Antibody Fv variants against HypC

A lone tryptophan, set in a strand among charged neighbours, marked the site on the bacterial hydrogenase assembly protein HypC where this antibody Fv was modelled. All structures were computed, and the effect of each edit was deduced from a prediction of the interface, with nothing measured.

Target sequence: MCLAIPARILERKDDLAIVELEGVKRECSLQLLPEACAGDWVILHAGFAIERLDEESAMETLNLLSSVFEAETSKNES

Starting design: VH: EVQLVQSGAEVKKPGESLKISCKGSGYPFKYGRIGWVRQMPGKGLEWMGIIDPAIDDIRYSPSFQGQVTISADKSITTAYLQWSSLKASDTAMYYCARIVKKGYSLVLNLWGQGTLVTVSS VL: DIVMTQTPLSSPVTLGQPASISCRSSQSLVSSKGYNFLSWLQQRPGQPPRLLIYEASNRYSGVPDRFSGSGAGTDFTLKISRVEAEDVGVYYCMQTIQEPWTFGGGTKVEIK

Predicted complex (target, then binder):
């Protein structure tokens, strides 16, 4: 199962973007979303941004993932 | 869960300084812009300005430029509105609101409970 | 600045009857992509505003379907199909197409 983790575009140079995915910077191609810009939220697939995501939806997803992560960490740290 | 909690009501005299706060919780604070909205007694709503905590971008309505200072502290997920010298005309209710893109537009989708500031001699 | 003009200023309504609120902007609120950057807010007595409608016609999450928005460009309408007691309050339109963002003057909905 692929969980679609939102990434935020930090900067763009031509058709390449630096995004933040789970706090880690990485590159992606904007060839499939040529109108995307810094500050936009996107779903990545195979190194491409394939869909622009609504910010509220992105925040909800990130908060959900953080909640799941915290629960698993609490169980495992004893 | 997801909420903005503002600091309590203030009673001040003209010339005093004031800093009111807006604490966000239940969401990744740095990705949520915070706007400030004034409502004078018996009046409508006025946009004062906005801060984007992720990039420390602060913009003011021209009516409020130089009149207030907007800031944020990401480490405690709190935005601030402050005056260096209050006037009686600053008496109002002040709201913070989280601003996000919904669809293609920016919206104020989450509001604090408000902070009543009363400035009188 | 974009001026937002609401009518009426006050709308006394019998319970169960419809209400209609108009908002007119001094400039087009349409983005380059064709979306109207017009929101509707509700402020119940003694409460902060809450978002009802975004992009002129989309209901925000948790908003009852008796609220609907319509219009485009410079003329927008908020309708409440059957007013309930909890709908008492002041309704504001707000544009976010151009800074400074501006609100309409408000329309008070009250039960007569």
């Amino acid at each position: 199962m692929c969980l679609a983790i939102p990434a935020r575009i930090l900067e763009r140079k031509d058709d390449l973007a630096i995004v933040e995915l789970e706090g880690v910077k990485r590159e992606c191609s904007l060839q499939l979303l040529p109108e995307a810009c810094a500050g936009d939220w996107v779903i990545l697939h195979a190194g491409f941004a394939i869909e622009r995501l609504d910010e509220e939806s992105a925040m909800e997803t990130l908060n959900l993932l953080s909640s799941v992560f915290e629960a698993e960490t609490s169980k495992n740290e004893s | 869960e997801v909420q903005l909690v503002q600091s309590g009501a203030e009673v001040k005299k003209p010339g005093e300084s004031l800093k009111i706060s807006c604490k966000g919780s239940g969401y990744p604070f740095k990705y949520g812009r915070i706007g400030w909205v004034r409502q004078m007694p018996g009046k409508g709503l006025e946009w004062m300005g906005i801060i984007d905590p992720a990039i420390d971008d602060i913009r003011y309505s021209p009516s409020f430029q130089g009149q207030v200072t907007i800031s944020a502290d990401k480490s405690i997920t709190t935005a601030y509105l402050q005056w260096s010298s209050l006037k009686a005309s600053d008496t109002a209710m002040y709201y913070c609101a989280r601003i996000v893109k919904k669809g293609y537009s920016l919206v104020l989708n989450l509001w604090g409970q408000g902070t009543l500031v009363t400035v009188s001699s | 600045d974009i001026v937002m003009t609401q009518t009426p200023l006050s709308s006394p309504v019998t319970l169960g009857q419809p209400a209609s609120i108009s908002c007119r902007s001094s400039q087009s609120l349409v983005s380059s992509k064709g979306y109207n950057f017009l929101s509707w807010l509700q402020q119940r007595p003694g409460q902060p505003p809450r978002l009802l409608i975004y992009e002129a016609s989309n209901r925000y999450s948790g908003v009852p379907d008796r609220f609907s928005g319509s219009g485009a460009g410079t003329d927008f309408t908020l309708k409440i199909s059957r007013v309930e007691a909890e709908d008492v309050g002041v309704y504001y339109c707000m544009q976010t197409i151009q800074e400074p963002w501006t609100f309409g003057g408000g329309t008070k909905v009250e039960i007569k």

Binder residues carry HC for the heavy chain or LC for the light chain, and unprefixed residues belong to HypC. Numbering runs sequentially along each chain.

In the starting model, HC R33, HC K101 and HC K102 formed salt bridges with E55, D40 and E56, respectively. HC Y31 lay against the tryptophan, W41, and HC P28 rested on M59 in a nearby helix. LC Y60 added a hydrogen bond to E56.

Step 1, LC K33→Q in CDR-L1, left predicted binding about the same. The lysine had only grazed E35, and the glutamine found no lasting partner, so the charge seemed to matter little there. The starting design remained the current lead.

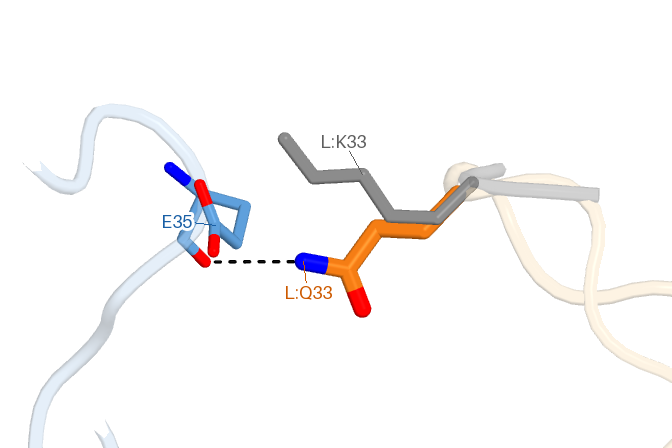
LC K33→Q near E35, with the old binder overlaid on the new pose, the old side chain in gray, the new one in orange and target residues in blue. In every panel, a dashed line is a polar contact in that particular model; the text counts only contacts that most of the models share.

Step 2, HC A54→L in CDR-H2, was predicted to improve binding. Alanine had scarcely reached R8, whereas leucine lay against both R8 and E20, probably covering the nonpolar stems of these charged strand residues. HC Y31 shifted its packing from R8 to E20, and HC V100 lost contact with M59. This variant became the current lead.

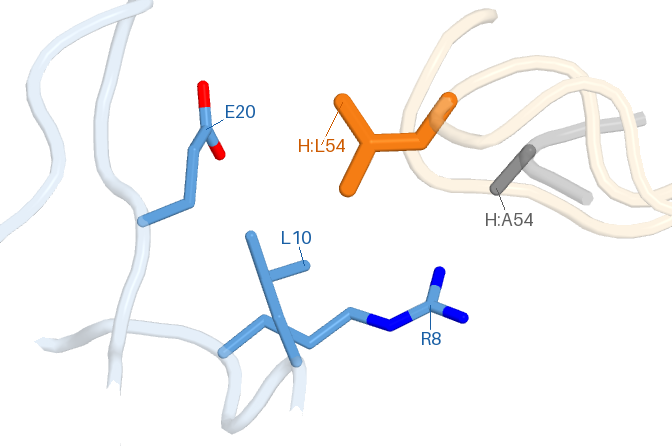
HC A54→L with R8, L10 and E20.

In step 3, HC R98→L in CDR-H3 was predicted to impair binding severely and was dropped. The arginine had formed a salt bridge with E56 on the helix, which leucine could not supply. The variant could not be placed reliably on the target, so its contacts were unknown.

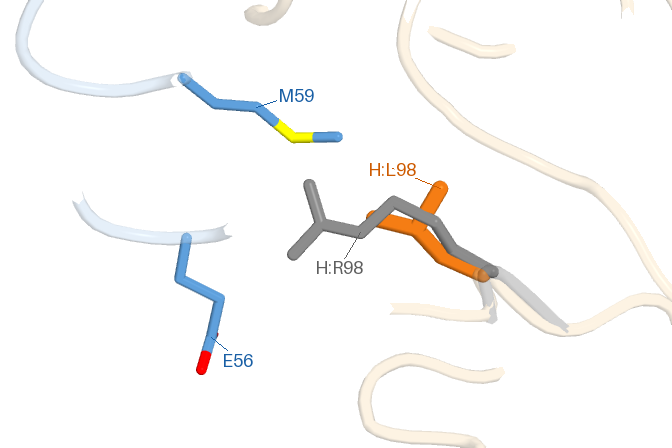
HC R98→L near E56 and M59, with the variant overlaid on the earlier pose.

Step 4 made HC K101→R in CDR-H3, which was predicted to impair binding. Like lysine, arginine paired with D40, sat near the positive R52 and made a backbone hydrogen bond to E55. A salt bridge from HC K30 to E22 disappeared, but the contacts at the edited position did not explain the decline. Lysine stayed.

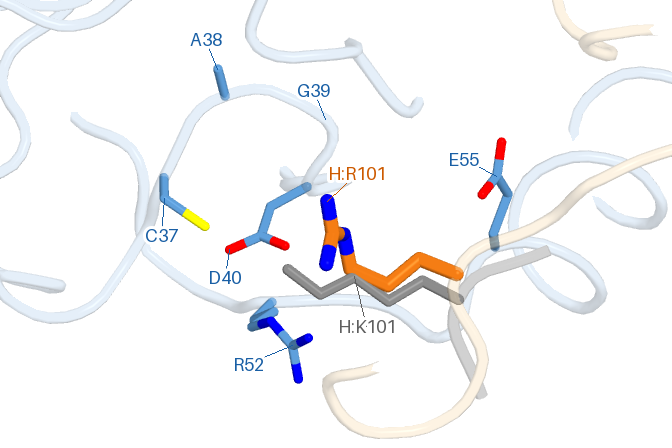
HC K101→R with D40, R52 and E55.

HC L54→Y, in step 5, was predicted to impair binding and was not kept. Tyrosine preserved the packing on R8 and E20, reached L10 and hydrogen-bonded to E20, while HC V100 and HC K101 gained packing on the helix. However, HC K30 and HC Y31 lost their polar links to E22, and HC Y31 no longer lay against E20. The larger ring may have cost CDR-H1 more than it added.

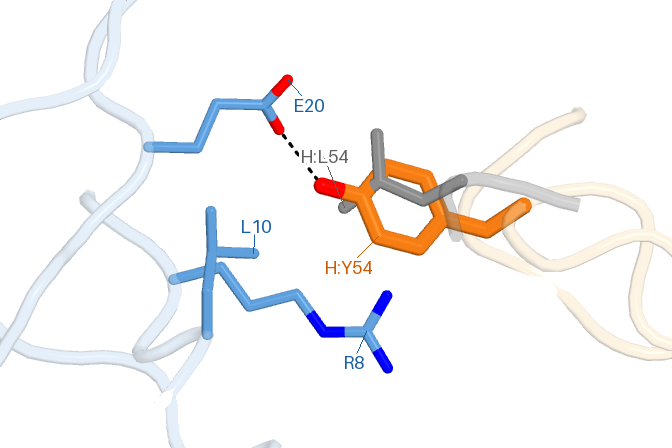
HC L54→Y beside R8, L10 and E20.

Step 6 brought HC Y31→V in CDR-H1, an edit predicted to improve binding. Tyrosine had hydrogen-bonded to E20 and the backbone of E22 and had lain against E20, W41 and L62. Valine instead met W41 and M59 and made a backbone hydrogen bond to R8. A compact nonpolar group apparently suited this hydrophobic patch, even though the salt bridge from HC K30 to E22 was lost too. The edit joined HC A54→L in the current lead.

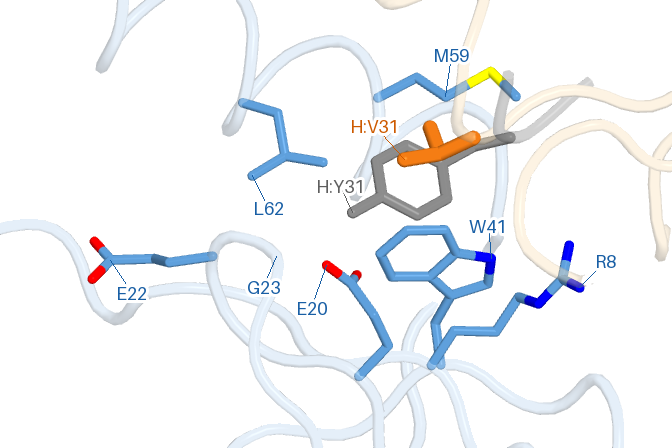
HC Y31→V among R8, E20, E22, W41, M59 and L62.

In step 7, HC V100→L in CDR-H3 was predicted to impair binding greatly. Valine had sat against E55 and M59. Leucine touched E55 and E56 instead, and HC Y27 also came away from M59. The longer side chain seemed to disturb the fit around the methionine, and valine was retained.

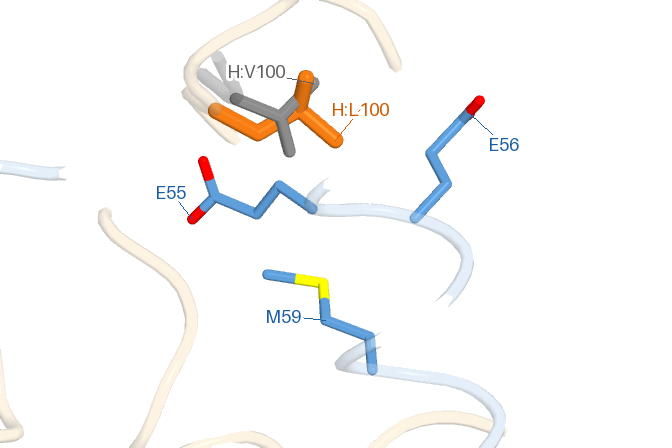
HC V100→L with E55, E56 and M59.

Step 8, HC I55→W in CDR-H2, was predicted to impair binding sharply. Isoleucine had only brushed R8 and L10. Tryptophan settled on L10, but HC Y27 lost M59, suggesting that bulk over the strands displaced the binder at the helix. The current lead was unchanged.

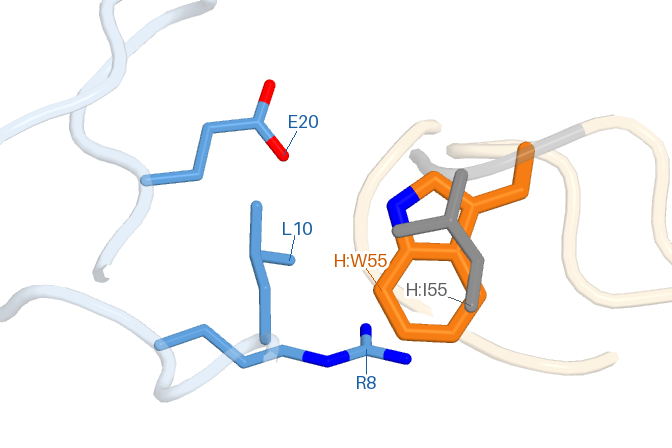
HC I55→W near R8, L10 and E20.

HC R98→S followed in step 9 and was predicted to impair binding heavily. In the current lead, arginine both paired with E56 and leaned on M59, while the serine variant had no dependable pose. Since neither leucine nor serine could stand in, the position probably needed both reach and positive charge. Arginine stayed.

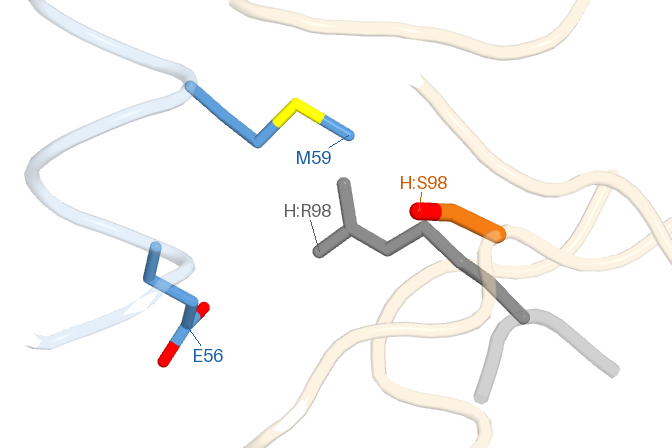
HC R98→S beside E56 and M59.

Step 10, HC K101→Y, was predicted to impair binding severely and was discarded. It removed the charge that had paired with D40, and the modelled complex became uncertain. Taken with the milder setback from arginine, this suggested that charge mattered most and that lysine's slimmer tip fitted better.

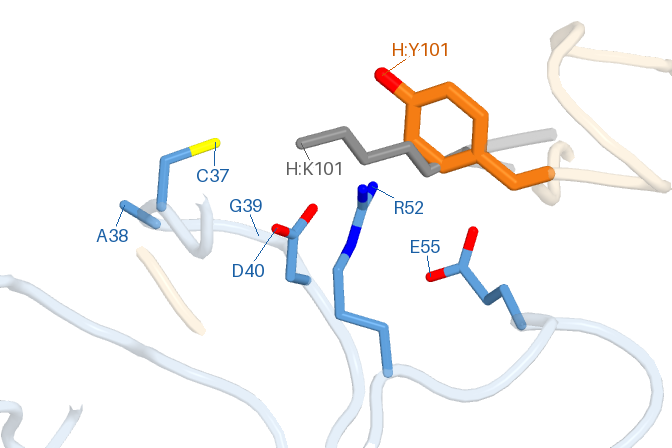
HC K101→Y near D40, R52 and E55.

In step 11, HC R33→A in CDR-H1 was predicted to impair binding by a wide margin. Arginine had bridged to E55 while sitting close to the like-charged R8, and alanine gave no trustworthy placement. The salt bridge presumably outweighed any repulsion, and arginine was kept.

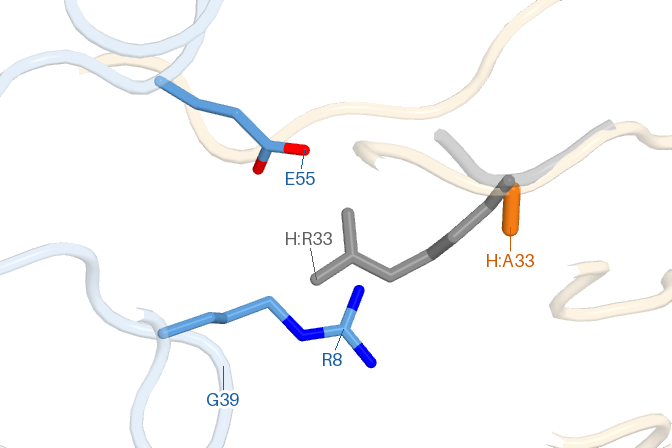
HC R33→A with R8, G39 and E55, the variant overlaid on the earlier pose.

Step 12 made HC Y27→T in CDR-H1, which was predicted to impair binding greatly. The ring had rested on M59, and with threonine the binder's position was unresolved. Aromatic rings pair well with methionine, and threonine was probably too short to take over that role. The edit was set aside.

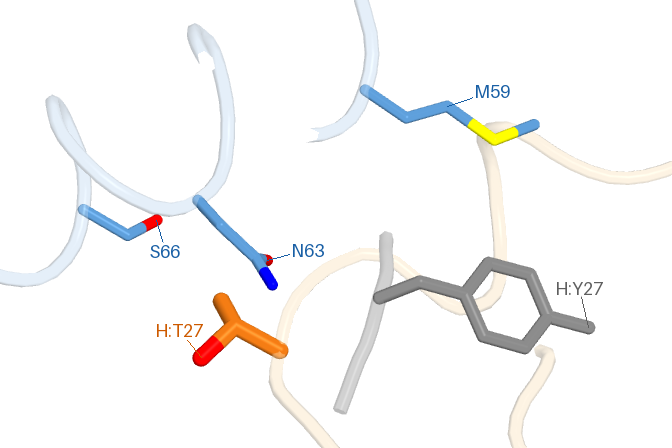
HC Y27→T near M59, N63 and S66, with the variant superposed on the earlier pose.

HC G32→L in CDR-H1, step 13, was predicted to impair binding drastically. Glycine had made only glancing contact with M59, and the leucine variant yielded no reliable complex. The loop may have lacked room for the side chain or needed glycine's backbone freedom, but the contacts could not tell which. Glycine remained.

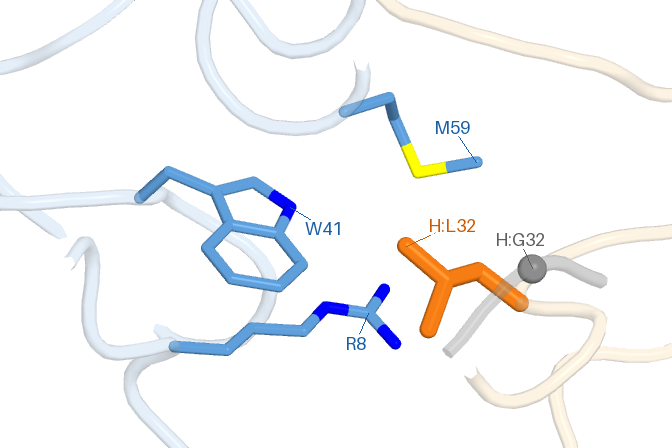
HC G32→L with R8, W41 and M59.

Step 14, HC P53→V in CDR-H2, was predicted to improve binding. Neither residue touched the target consistently, and the only contact change was that HC V31 left M59, so the contacts did not explain the gain. Replacing the rigid proline may have let the loop relax. The edit was carried into the current lead.

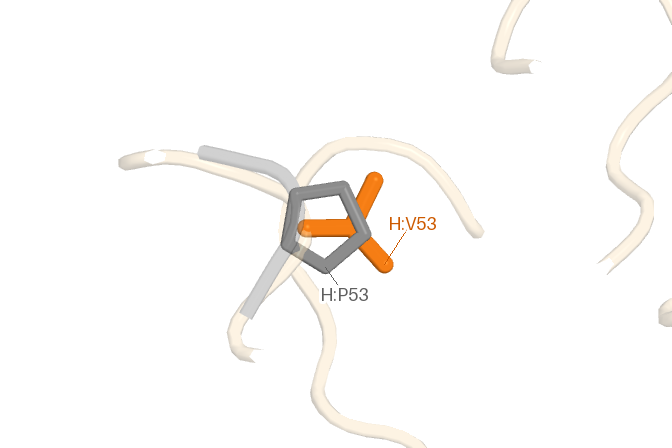
HC P53→V, with no target residue near enough to draw.

In step 15, HC L54→Q was predicted to impair binding. Glutamine kept the packing on R8 and E20 and added a hydrogen bond to R8. As with tyrosine, the extra bond brought no net benefit, perhaps because the polar group had to give up water to make it. Leucine was retained.

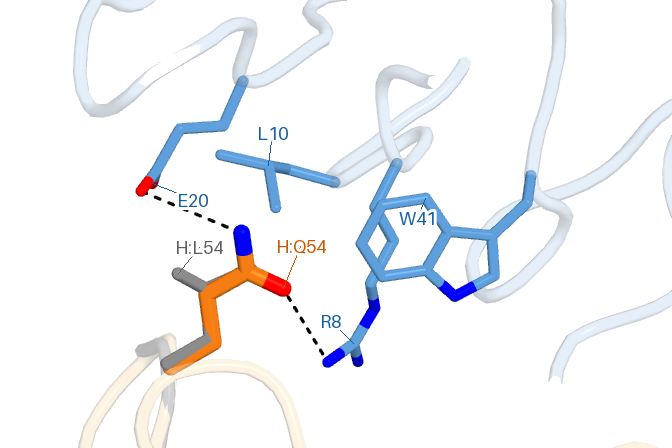
HC L54→Q among R8, L10, E20 and W41.

Step 16, HC K102→A in CDR-H3, was predicted to impair binding sharply and was dropped. Lysine had formed salt bridges with D54 and E56, whereas alanine held no stable contact. HC Y27 also lost M59 and HC P28 lost L62, so this charge pairing may have helped seat CDR-H1 on the helix.

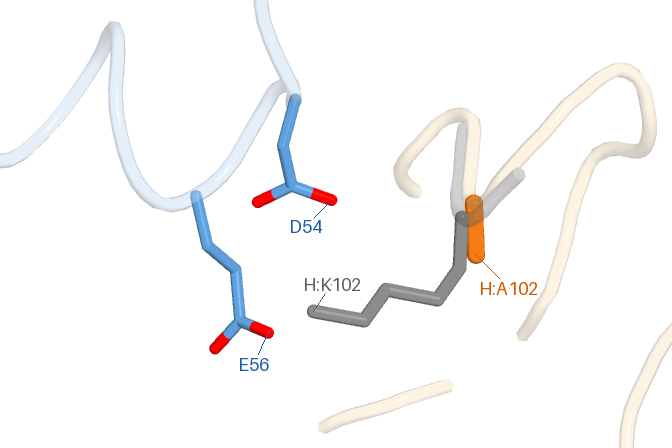
HC K102→A beside D54 and E56.

With LC K33→R in step 17, predicted binding was essentially unchanged. In the current lead the lysine hydrogen-bonded to the backbone of E35. Arginine did the same and also lay against that residue, but this loop contact appeared to count for little. The edit was not adopted.

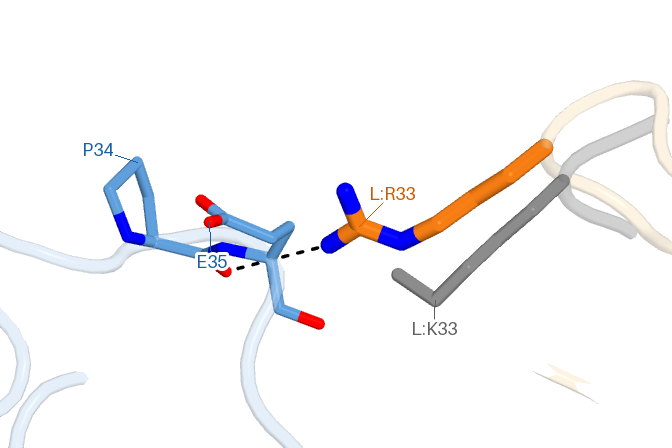
LC K33→R with P34 and E35.

Step 18, HC I99→V in CDR-H3, made no appreciable difference to predicted binding. Both side chains merely skimmed E55, so the missing methyl group probably had little role at the interface. The current lead stood.

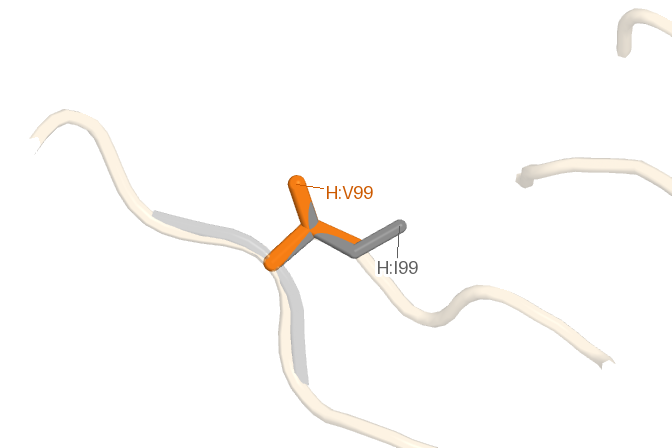
HC I99→V, with no target residue close enough to show.

The best design overall came from step 14 and combined HC Y31→V, HC P53→V and HC A54→L. Together these edits were predicted to improve binding greatly over the start, and the interface was modelled with confidence.

Final design: VH: EVQLVQSGAEVKKPGESLKISCKGSGYPFKVGRIGWVRQMPGKGLEWMGIIDVLIDDIRYSPSFQGQVTISADKSITTAYLQWSSLKASDTAMYYCARIVKKGYSLVLNLWGQGTLVTVSS VL: DIVMTQTPLSSPVTLGQPASISCRSSQSLVSSKGYNFLSWLQQRPGQPPRLLIYEASNRYSGVPDRFSGSGAGTDFTLKISRVEAEDVGVYYCMQTIQEPWTFGGGTKVEIK

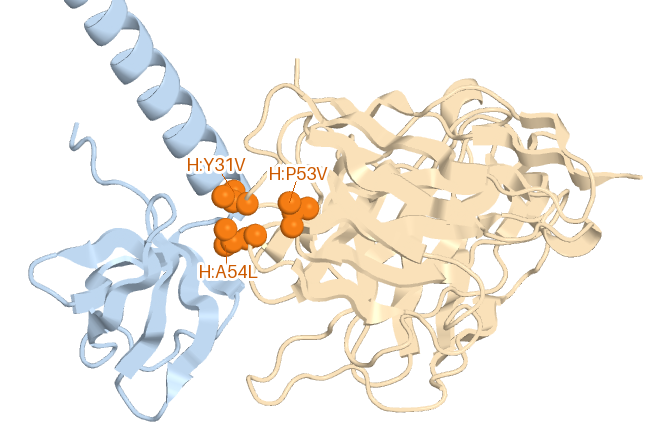
The whole final complex, with HypC in pale blue, the binder in pale orange and side chains that differ from the start as orange spheres.

The predictions favored a binder that met the acidic residues of HypC with long positive side chains: HC R33 at E55, HC R98 at E56, HC K101 at D40, and HC K102 at D54 and E56. Every uncharged replacement tried at these positions was very costly, and at HC 101 even arginine fell short of lysine. They also favored a close nonpolar fit, with an aromatic HC Y27 and a compact HC V100 on M59, valine at HC 31 against W41, and a mid-sized aliphatic side chain at HC 54 over R8 and E20. Valine was preferred to proline at HC 53, while LC 33 and HC 99 tolerated the edits tried. The predictions argued against adding bulk at HC 32, HC 55 or HC 100, and against trading the leucine at HC 54 for a hydrogen-bonding side chain.